A methionine sat in the middle of this site, a flexible, greasy side chain on a mostly helical surface, with other hydrophobic residues and several charges around it. It belonged to a carrier domain-containing protein from an unclassified Runella, and our sequence may cover just one domain. The binder was a nanobody, numbered here sequentially along its chain.

The target sequence: MVFDLVDLRQFMHRRYGIDPAKIHLGSELVADLGLDELDRIELFMYLEQRYEAIFPDESLIRYESILELIIYVVLKKMEEAIPKSPFFMAV

The starting nanobody: QVQLVESGGGLVQAGGSLRLSCAASGFTSNNYAARWYRQAPGKEREWVAAISPSGASTYYADSVKGRFTISRDNAKNTVYLQMNSLKPEDTAVYYCNVIDFDNEEDNGVYWGQGTQVTVSA

This is the structural model for those sequences.
Amino acid sequence: MVFDLVDLRQFMHRRYGIDPAKIHLGSELVADLGLDELDRIELFMYLEQRYEAIFPDESLIRYESILELIIYVVLKKMEEAIPKSPFFMAV
Amino acid sequence: QVQLVESGGGLVQAGGSLRLSCAASGFTSNNYAARWYRQAPGKEREWVAAISPSGASTYYADSVKGRFTISRDNAKNTVYLQMNSLKPEDTAVYYCNVIDFDNEEDNGVYWGQGTQVTVSA
């Protein structure tokens, strides 16, 4: 499975006490879910561990919603699955 | 039994440096995130820095960016906080904190006993 939203809902409920029903694609991490900076750092570290996707420092201001986190993780997993071209695209 | 033991605190002049260590024992793997917190007299405990299980990601509170560096040596199960350009306002008890993301008991959070850092003018 590329991304498990059920697992994310359970983690956020356990760690932050958030009702799983409030956690959907459009939910904003700060505005809707009330996560402060430390909460978001902890969330990013959980996602890094779970999906092996490194979140750079700008992630604190870049990703505002659950959907954006999912997209980032999915794109990173797709990059890992695609063999590099012998004609070398630097990225 | 998980235990966290901080060391490296002490008295240092402003502008000086200290390196704090947090020795973690009782873990069967290095699959834990680590954080440093501090608490000054009469103030609430505040977060200082965090490091991911692999050490690939580090995060800092604004008050310490550019002066403090968190690191880890997973072969020794030890987390470090290198503190440079110390200021009197850095005076506090510094606590090591660990999060085991695979342990659902007590949210998988563990605290050390703290080590005192005192920065004189």
């Amino acid at each position: 499975m590329v991304f498990d939203l059920v697992d994310l809902r359970q983690f956020m409920h356990r760690r932050y006490g958030i009702d799983p029903a409030k956690i959907h694609l459009g939910s904003e991490l700060v505005a809707d879910l009330g996560l402060d900076e430390l909460d978001r750092i902890e969330l990013f570290m959980y996602l890094e561990q779970r999906y092996e996707a490194i979140f750079p420092d700008e992630s604190l201001i870049r990703y505002e919603s659950i959907l954006e986190l999912i997209i980032y993780v999915v794109l990173k997993k797709m990059e890992e699955a695609i063999p590099k071209s012998p004609f070398f695209m630097a990225v | 039994q998980v235990q966290l033991v901080e060391s490296g605190g002490g008295l240092v002049q402003a502008g000086g440096s200290l390196r704090l260590s947090c020795a973690a024992s009782g873990f069967t793997s290095n699959n834990y995130a680590a954080r440093w917190y501090r608490q000054a007299p009469g103030k609430e405990r505040e977060w200082v820095a965090a490091i991911s299980p692999s050490g690939a990601s580090t995060y800092y509170a604004d008050s310490v960016k550019g002066r403090f560096t968190i690191s880890r040596d997973n072969a020794k199960n030890t987390v470090y906080l290198q503190m440079n350009s110390l200021k009197p306002e850095d005076t506090a008890v510094y606590y090591c904190n660990v999060i085991d993301f695979d342990n659902e008991e007590d949210n998988g959070v563990y605290w050390g006993q703290g080590t005192q850092v005192t920065v004189s003018a």

Every structure and outcome you will meet was computed by a prediction model, and none was measured at the bench. Each design made one edit to the reference, the best design up to that point.

At the start, the nanobody's Ala33, Ala50, Ser52, Tyr59 and Phe101 surrounded that methionine, the target's Met45. To one side, framework residues Tyr37 and Trp47 covered the target's Leu38, while CDR3 reached toward its Arg14 and Arg15.

We began with S52T, in CDR2, where the serine lay against the target's Met45. Predicted binding was reduced. The model found no convincing placement for the nanobody, so there were no new contacts to read. Threonine keeps the hydroxyl but adds a methyl close to the backbone, and that branch may have been too much for the space.

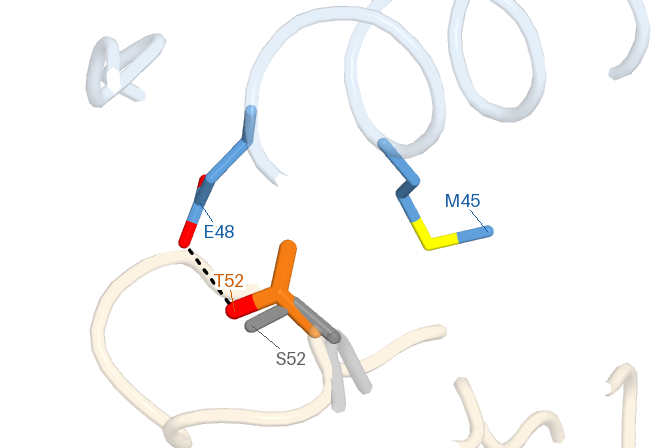
S52T beside the target's Met45 and Glu48, with the old side chain in gray, the new one in orange and target residues in blue. These views use one predicted model apiece and draw its polar contacts as dashes; the text counts only contacts that most of the models share.

N103P replaced a CDR3 asparagine that had no lasting contact with the target. The edit was predicted to be harmless. Proline only grazed the target's Arg14, and the loop apparently accepted the stiffer backbone without profiting from it. We kept the asparagine.

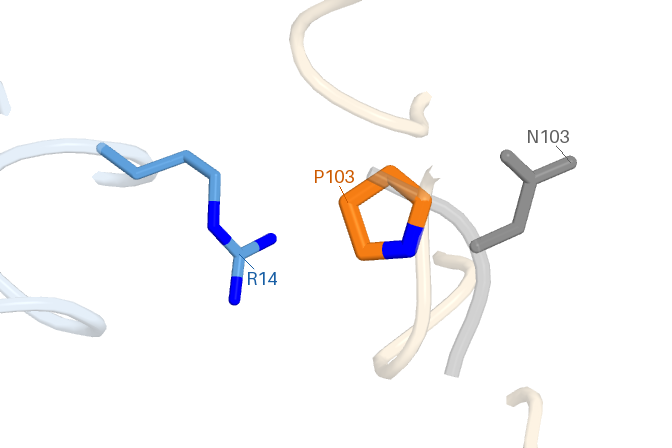
N103P with the target's Arg14.

Further along CDR3, V109E changed a valine that just brushed the target's Arg15. Predicted binding improved, and this design became the reference. The glutamate formed a salt bridge with Arg15, and the nanobody's Ile99 now leaned on that arginine too. A negative charge probably made a better partner for it than a short hydrocarbon had.

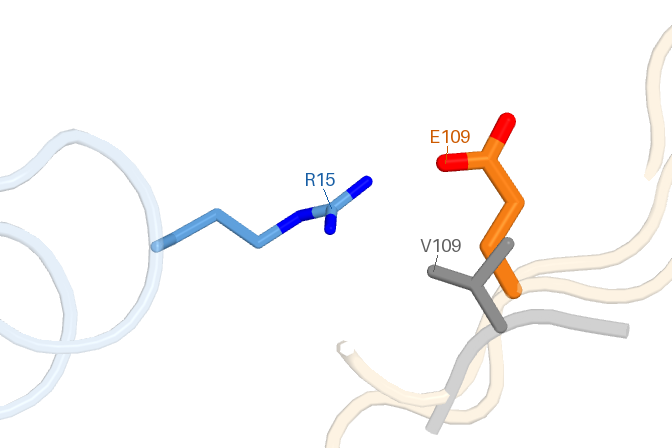
V109E with the target's Arg15.

I99L then edited that isoleucine, which rested on the target's Arg15 and Glu42. Predicted binding was unchanged. Leucine held on to Glu42 but let go of Arg15, and the nanobody's Ser52 slipped off Met45. Moving the branch seemed to matter little, and Ile99 stayed.

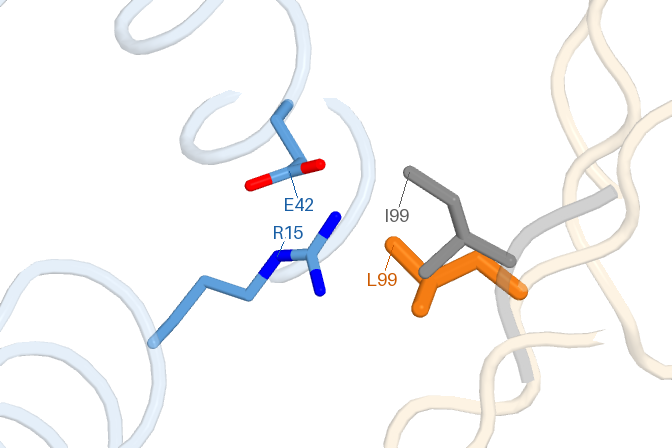
I99L with the target's Arg15 and Glu42.

Back in CDR2, A56I enlarged an alanine that touched Ile54, in a loop of the target. This was predicted to be helpful, so the reference now carried V109E+A56I. The new isoleucine had the same partner. The contacts alone did not explain the gain, though a larger hydrophobic side chain could plausibly bury more of Ile54.

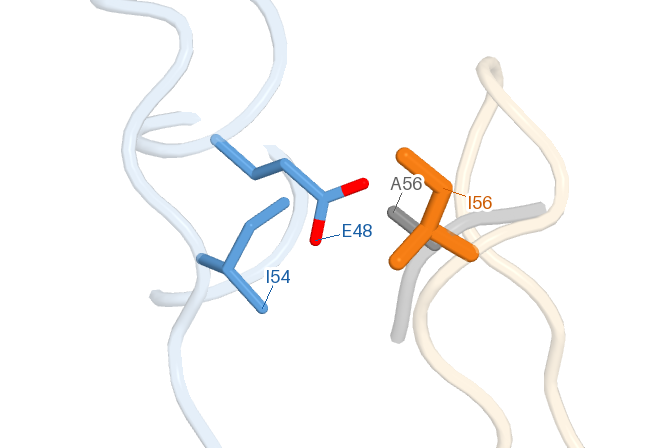
A56I with the target's Glu48 and Ile54.

Y59L removed a CDR2 tyrosine that lay across the target's Ile41 and Met45 and hydrogen-bonded to the backbone of its Phe55. Predicted binding was sharply reduced. Leucine reached Ile41 and Leu60, but neither Met45 nor Phe55. The nanobody's Trp47 also left Ile41, Ala50 left Met45, and Ser54 lost a hydrogen bond to Glu48. New contacts with the target's Glu42, Arg14 and Arg15 did not compensate. The broad ring had probably helped seat the neighboring residues on the helix.

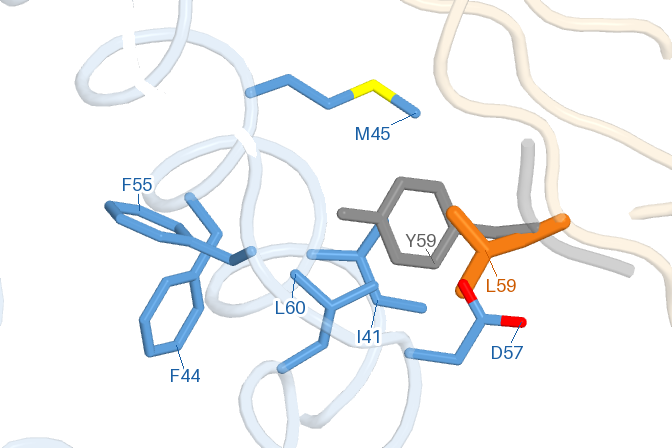
Y59L with the target's Ile41, Phe44, Met45, Phe55, Asp57 and Leu60.

R35P, at the end of CDR1, took away an arginine whose positive charge sat close to that of the target's Arg15. It was predicted to be very harmful. Proline touched the target's Leu38 and the nanobody's Trp47 met Glu37, but Ala33 and Ala50 came off Met45, and Ser52 lost its hydrogen bond to Glu48. Proline lacks a backbone NH and may have distorted the strand supporting these residues, outweighing any relief from repulsion.

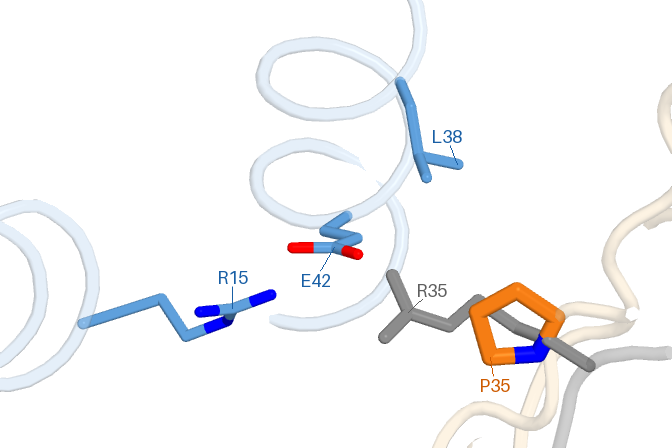
R35P with the target's Arg15, Leu38 and Glu42.

With T58N we came to a CDR2 threonine that hardly reached the target's Asp57. The edit left predicted binding unchanged and was not kept. Asparagine made the same faint contact, as you might expect of two small polar residues at the rim.

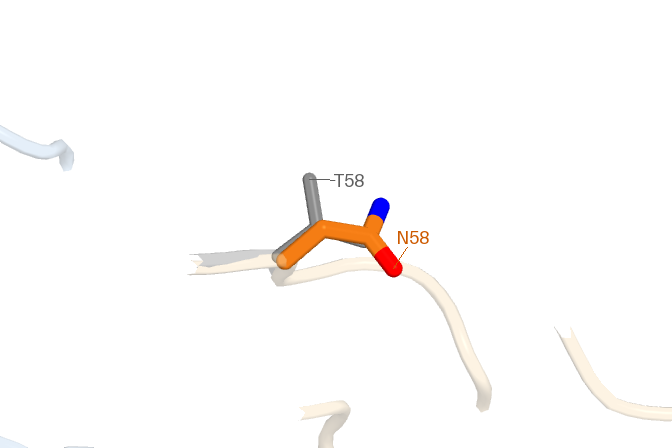
T58N, with no target residue near enough to be drawn.

E109S returned to the glutamate paired with the target's Arg15. Here predicted binding was reduced. Serine made no stable contact, and a backbone hydrogen bond from the nanobody's Asn107 to Arg15 did not make up the difference. Both valine and serine had now fared worse than glutamate, which suggested that its charge and reach mattered more than simple polarity.

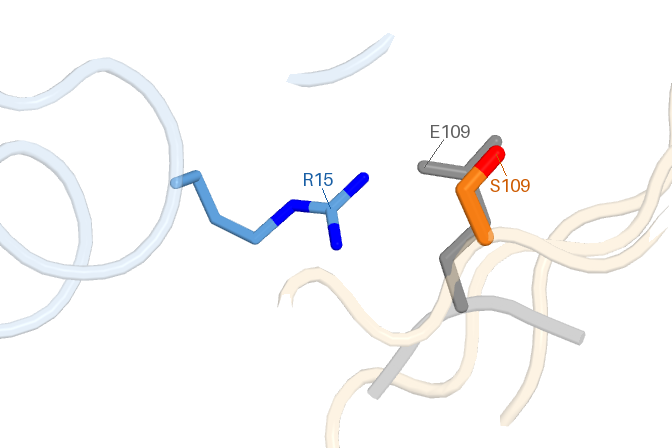
E109S with the target's Arg15.

A50L lengthened a CDR2 alanine lying against the target's Met45. The edit was predicted to be harmful. Leucine itself touched both Ile41 and Met45, but look at its neighbors in the nanobody: Ala33 lost Met45, Trp47 lost Ile41, and Ser52 lost its bond to Glu48. The added bulk probably propped the two surfaces apart.

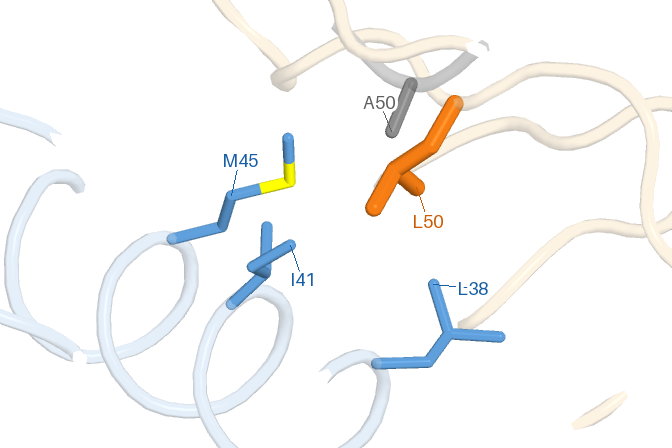
A50L with the target's Leu38, Ile41 and Met45.

I99V shortened the CDR3 isoleucine resting on the target's Arg15 and Glu42. This was predicted to be harmless, and the reference stood. Valine kept both partners, while the nanobody's Arg35 gained a salt bridge with Glu42 and Tyr59 lost its hydrogen bond to Phe55. Position 99 thus seemed content with any of these branched hydrophobic residues. The result also hinted that the tyrosine's ring mattered more than its hydrogen bond.

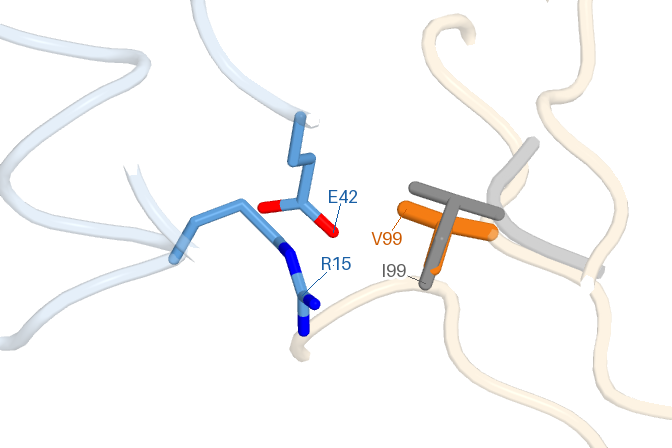
I99V with the target's Arg15 and Glu42.

F101L edited the CDR3 phenylalanine nestled among the target's Phe11, Glu42, Met45 and Tyr46. Predicted binding was greatly reduced. Leucine touched only Met45 and Gln49, and the nanobody's Ala50 lost Met45. Being hydrophobic was apparently not enough, since the smaller side chain no longer reached the target's aromatic rings.

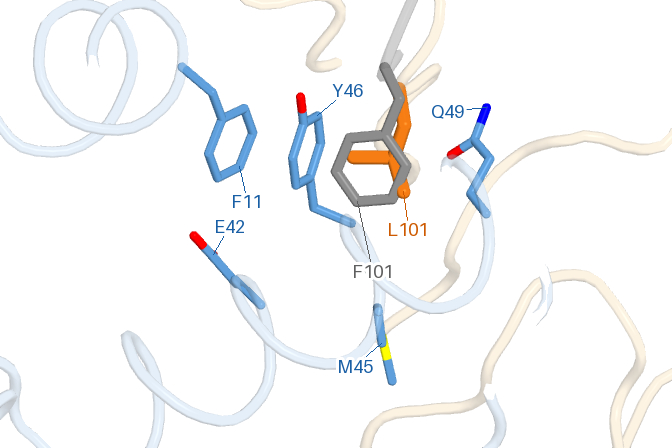
F101L with the target's Phe11, Glu42, Met45, Tyr46 and Gln49.

F101S put a small polar residue in place of the same ring, between the target's Phe11, Glu42, Met45 and Tyr46. It was predicted to be severely harmful. Serine hydrogen-bonded to the target's Gln49, as did the nanobody's Asn31 through a backbone contact, and Arg35 paired with Glu42. But the ring's packing was gone, and Ile99 lost Arg15 and Glu42. Polar contacts seemed a poor substitute for filling this pocket.

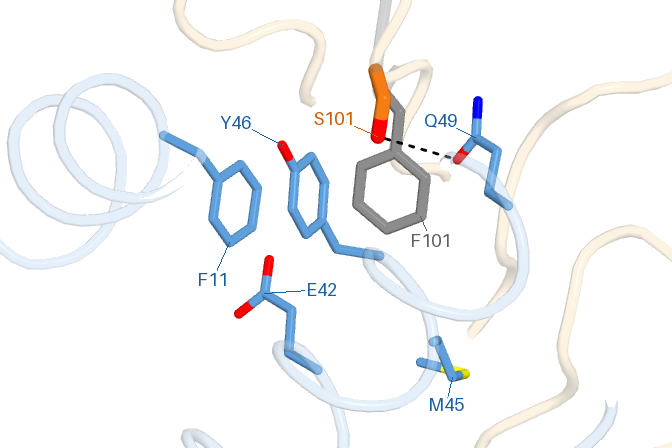
F101S with the target's Phe11, Glu42, Met45, Tyr46 and Gln49.

In CDR1, A33F gave a ring to another alanine that touched the target's Met45. The result was a large reduction in predicted binding. Phenylalanine contacted Glu42 as well as Met45, while the nanobody's Ile99 lost Glu42 and Ser52 lost its bond to Glu48. As at position 50, a bigger residue seemed to win contacts by displacing its neighbors.

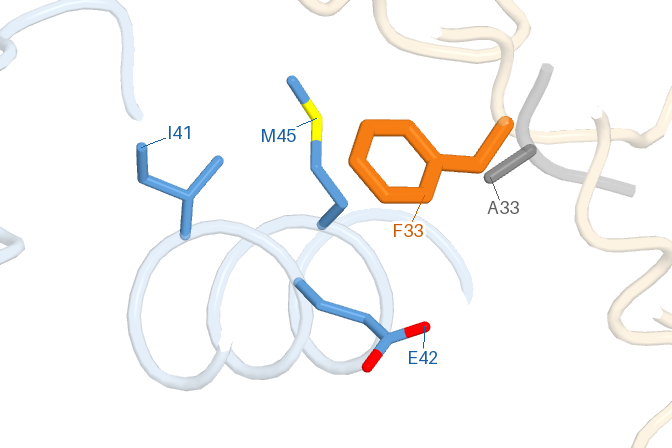
A33F with the target's Ile41, Glu42 and Met45.

F101K exchanged the phenylalanine's packing against the target's Phe11, Glu42, Met45 and Tyr46 for a long, positive side chain. Predicted binding was drastically reduced, and no reliable arrangement of the complex emerged. Lysine could in principle have paired with Glu42, but it offered no flat face, and burying its charge among hydrophobic residues was likely costly.

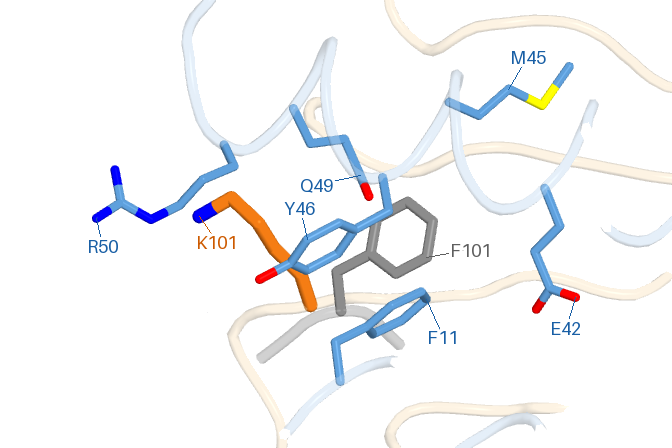
F101K with the target's Phe11, Glu42, Met45, Tyr46, Gln49 and Arg50.

S52V revisited the CDR2 serine, which in this reference both touched the target's Met45 and hydrogen-bonded to Glu48. The edit was predicted to be highly harmful, and the model could not settle on a docked position. Valine is branched like threonine and also lacks the hydroxyl. Together the two variants suggested a tight spot that suited a small, unbranched hydrogen-bond donor.

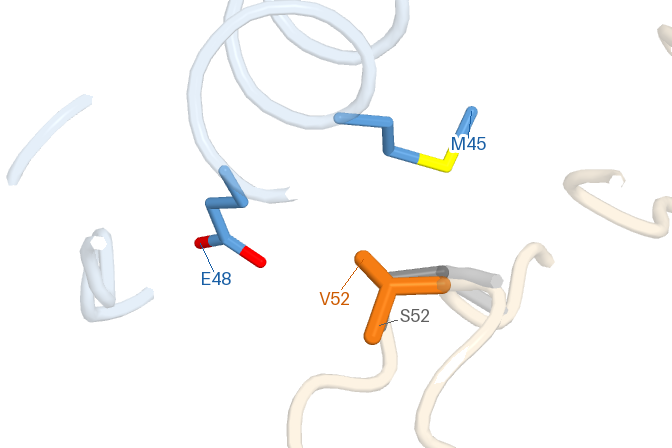
S52V with the target's Met45 and Glu48.

Nearby, S54F replaced another nanobody serine hydrogen-bonded to the target's Glu48. Predicted binding was unchanged. The phenylalanine found no regular partner, and over at the target's Arg15, the nanobody's Asn107 took over the packing from Ile99. This position probably had open solvent beside it, and its bond appeared dispensable. The reference kept its serine.

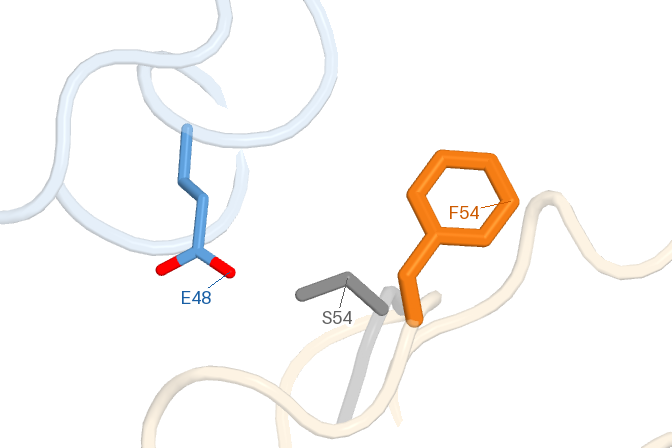
S54F with the target's Glu48.

F101W placed a larger ring system where the phenylalanine met the target's Phe11, Glu42, Met45 and Tyr46. Predicted binding improved, and the design became the reference. Tryptophan retained all those partners, extended to Gln49 and hydrogen-bonded to Glu42. The indole probably filled the pocket more completely, with its NH suited to the acidic edge, though we could not separate those contributions.

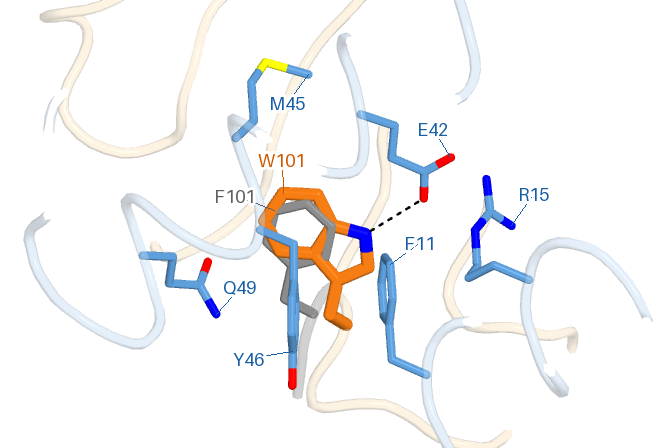
F101W with the target's Phe11, Arg15, Glu42, Met45, Tyr46 and Gln49.

The best design overall was therefore V109E+A56I+F101W. Its predicted binding was greatly improved over the starting nanobody, although confidence in the modelled interface was only moderate.

Its sequence: QVQLVESGGGLVQAGGSLRLSCAASGFTSNNYAARWYRQAPGKEREWVAAISPSGISTYYADSVKGRFTISRDNAKNTVYLQMNSLKPEDTAVYYCNVIDWDNEEDNGEYWGQGTQVTVSA

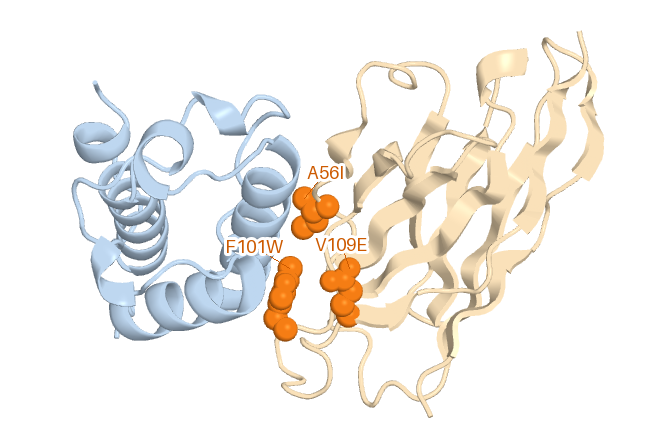
The whole final complex, with the target in pale blue, the nanobody in pale orange and the side chains that differ from the start as orange spheres.

So what did this target want from a binder? The predictions favored a large aromatic at nanobody position 101, with tryptophan the best of those tried, in the pocket lined by the target's Phe11, Glu42, Met45 and Tyr46. They favored tyrosine at 59 over the target's Ile41 and Met45, and small residues around that methionine: alanine at 33 and 50, and serine at 52, within reach of Glu48. Toward the edges, they preferred isoleucine at 56 against the target's Ile54 and glutamate at 109 opposite its Arg15. Nanobody positions 54, 58, 99 and 103 tolerated the edits we saw.

The things to avoid, by these predictions, were a smaller or charged residue at 101, leucine in place of the ring at 59, an uncharged residue at 109, proline at 35, and added bulk or branching at 33, 50 and 52, where the nanobody already fitted closely around the target's Met45.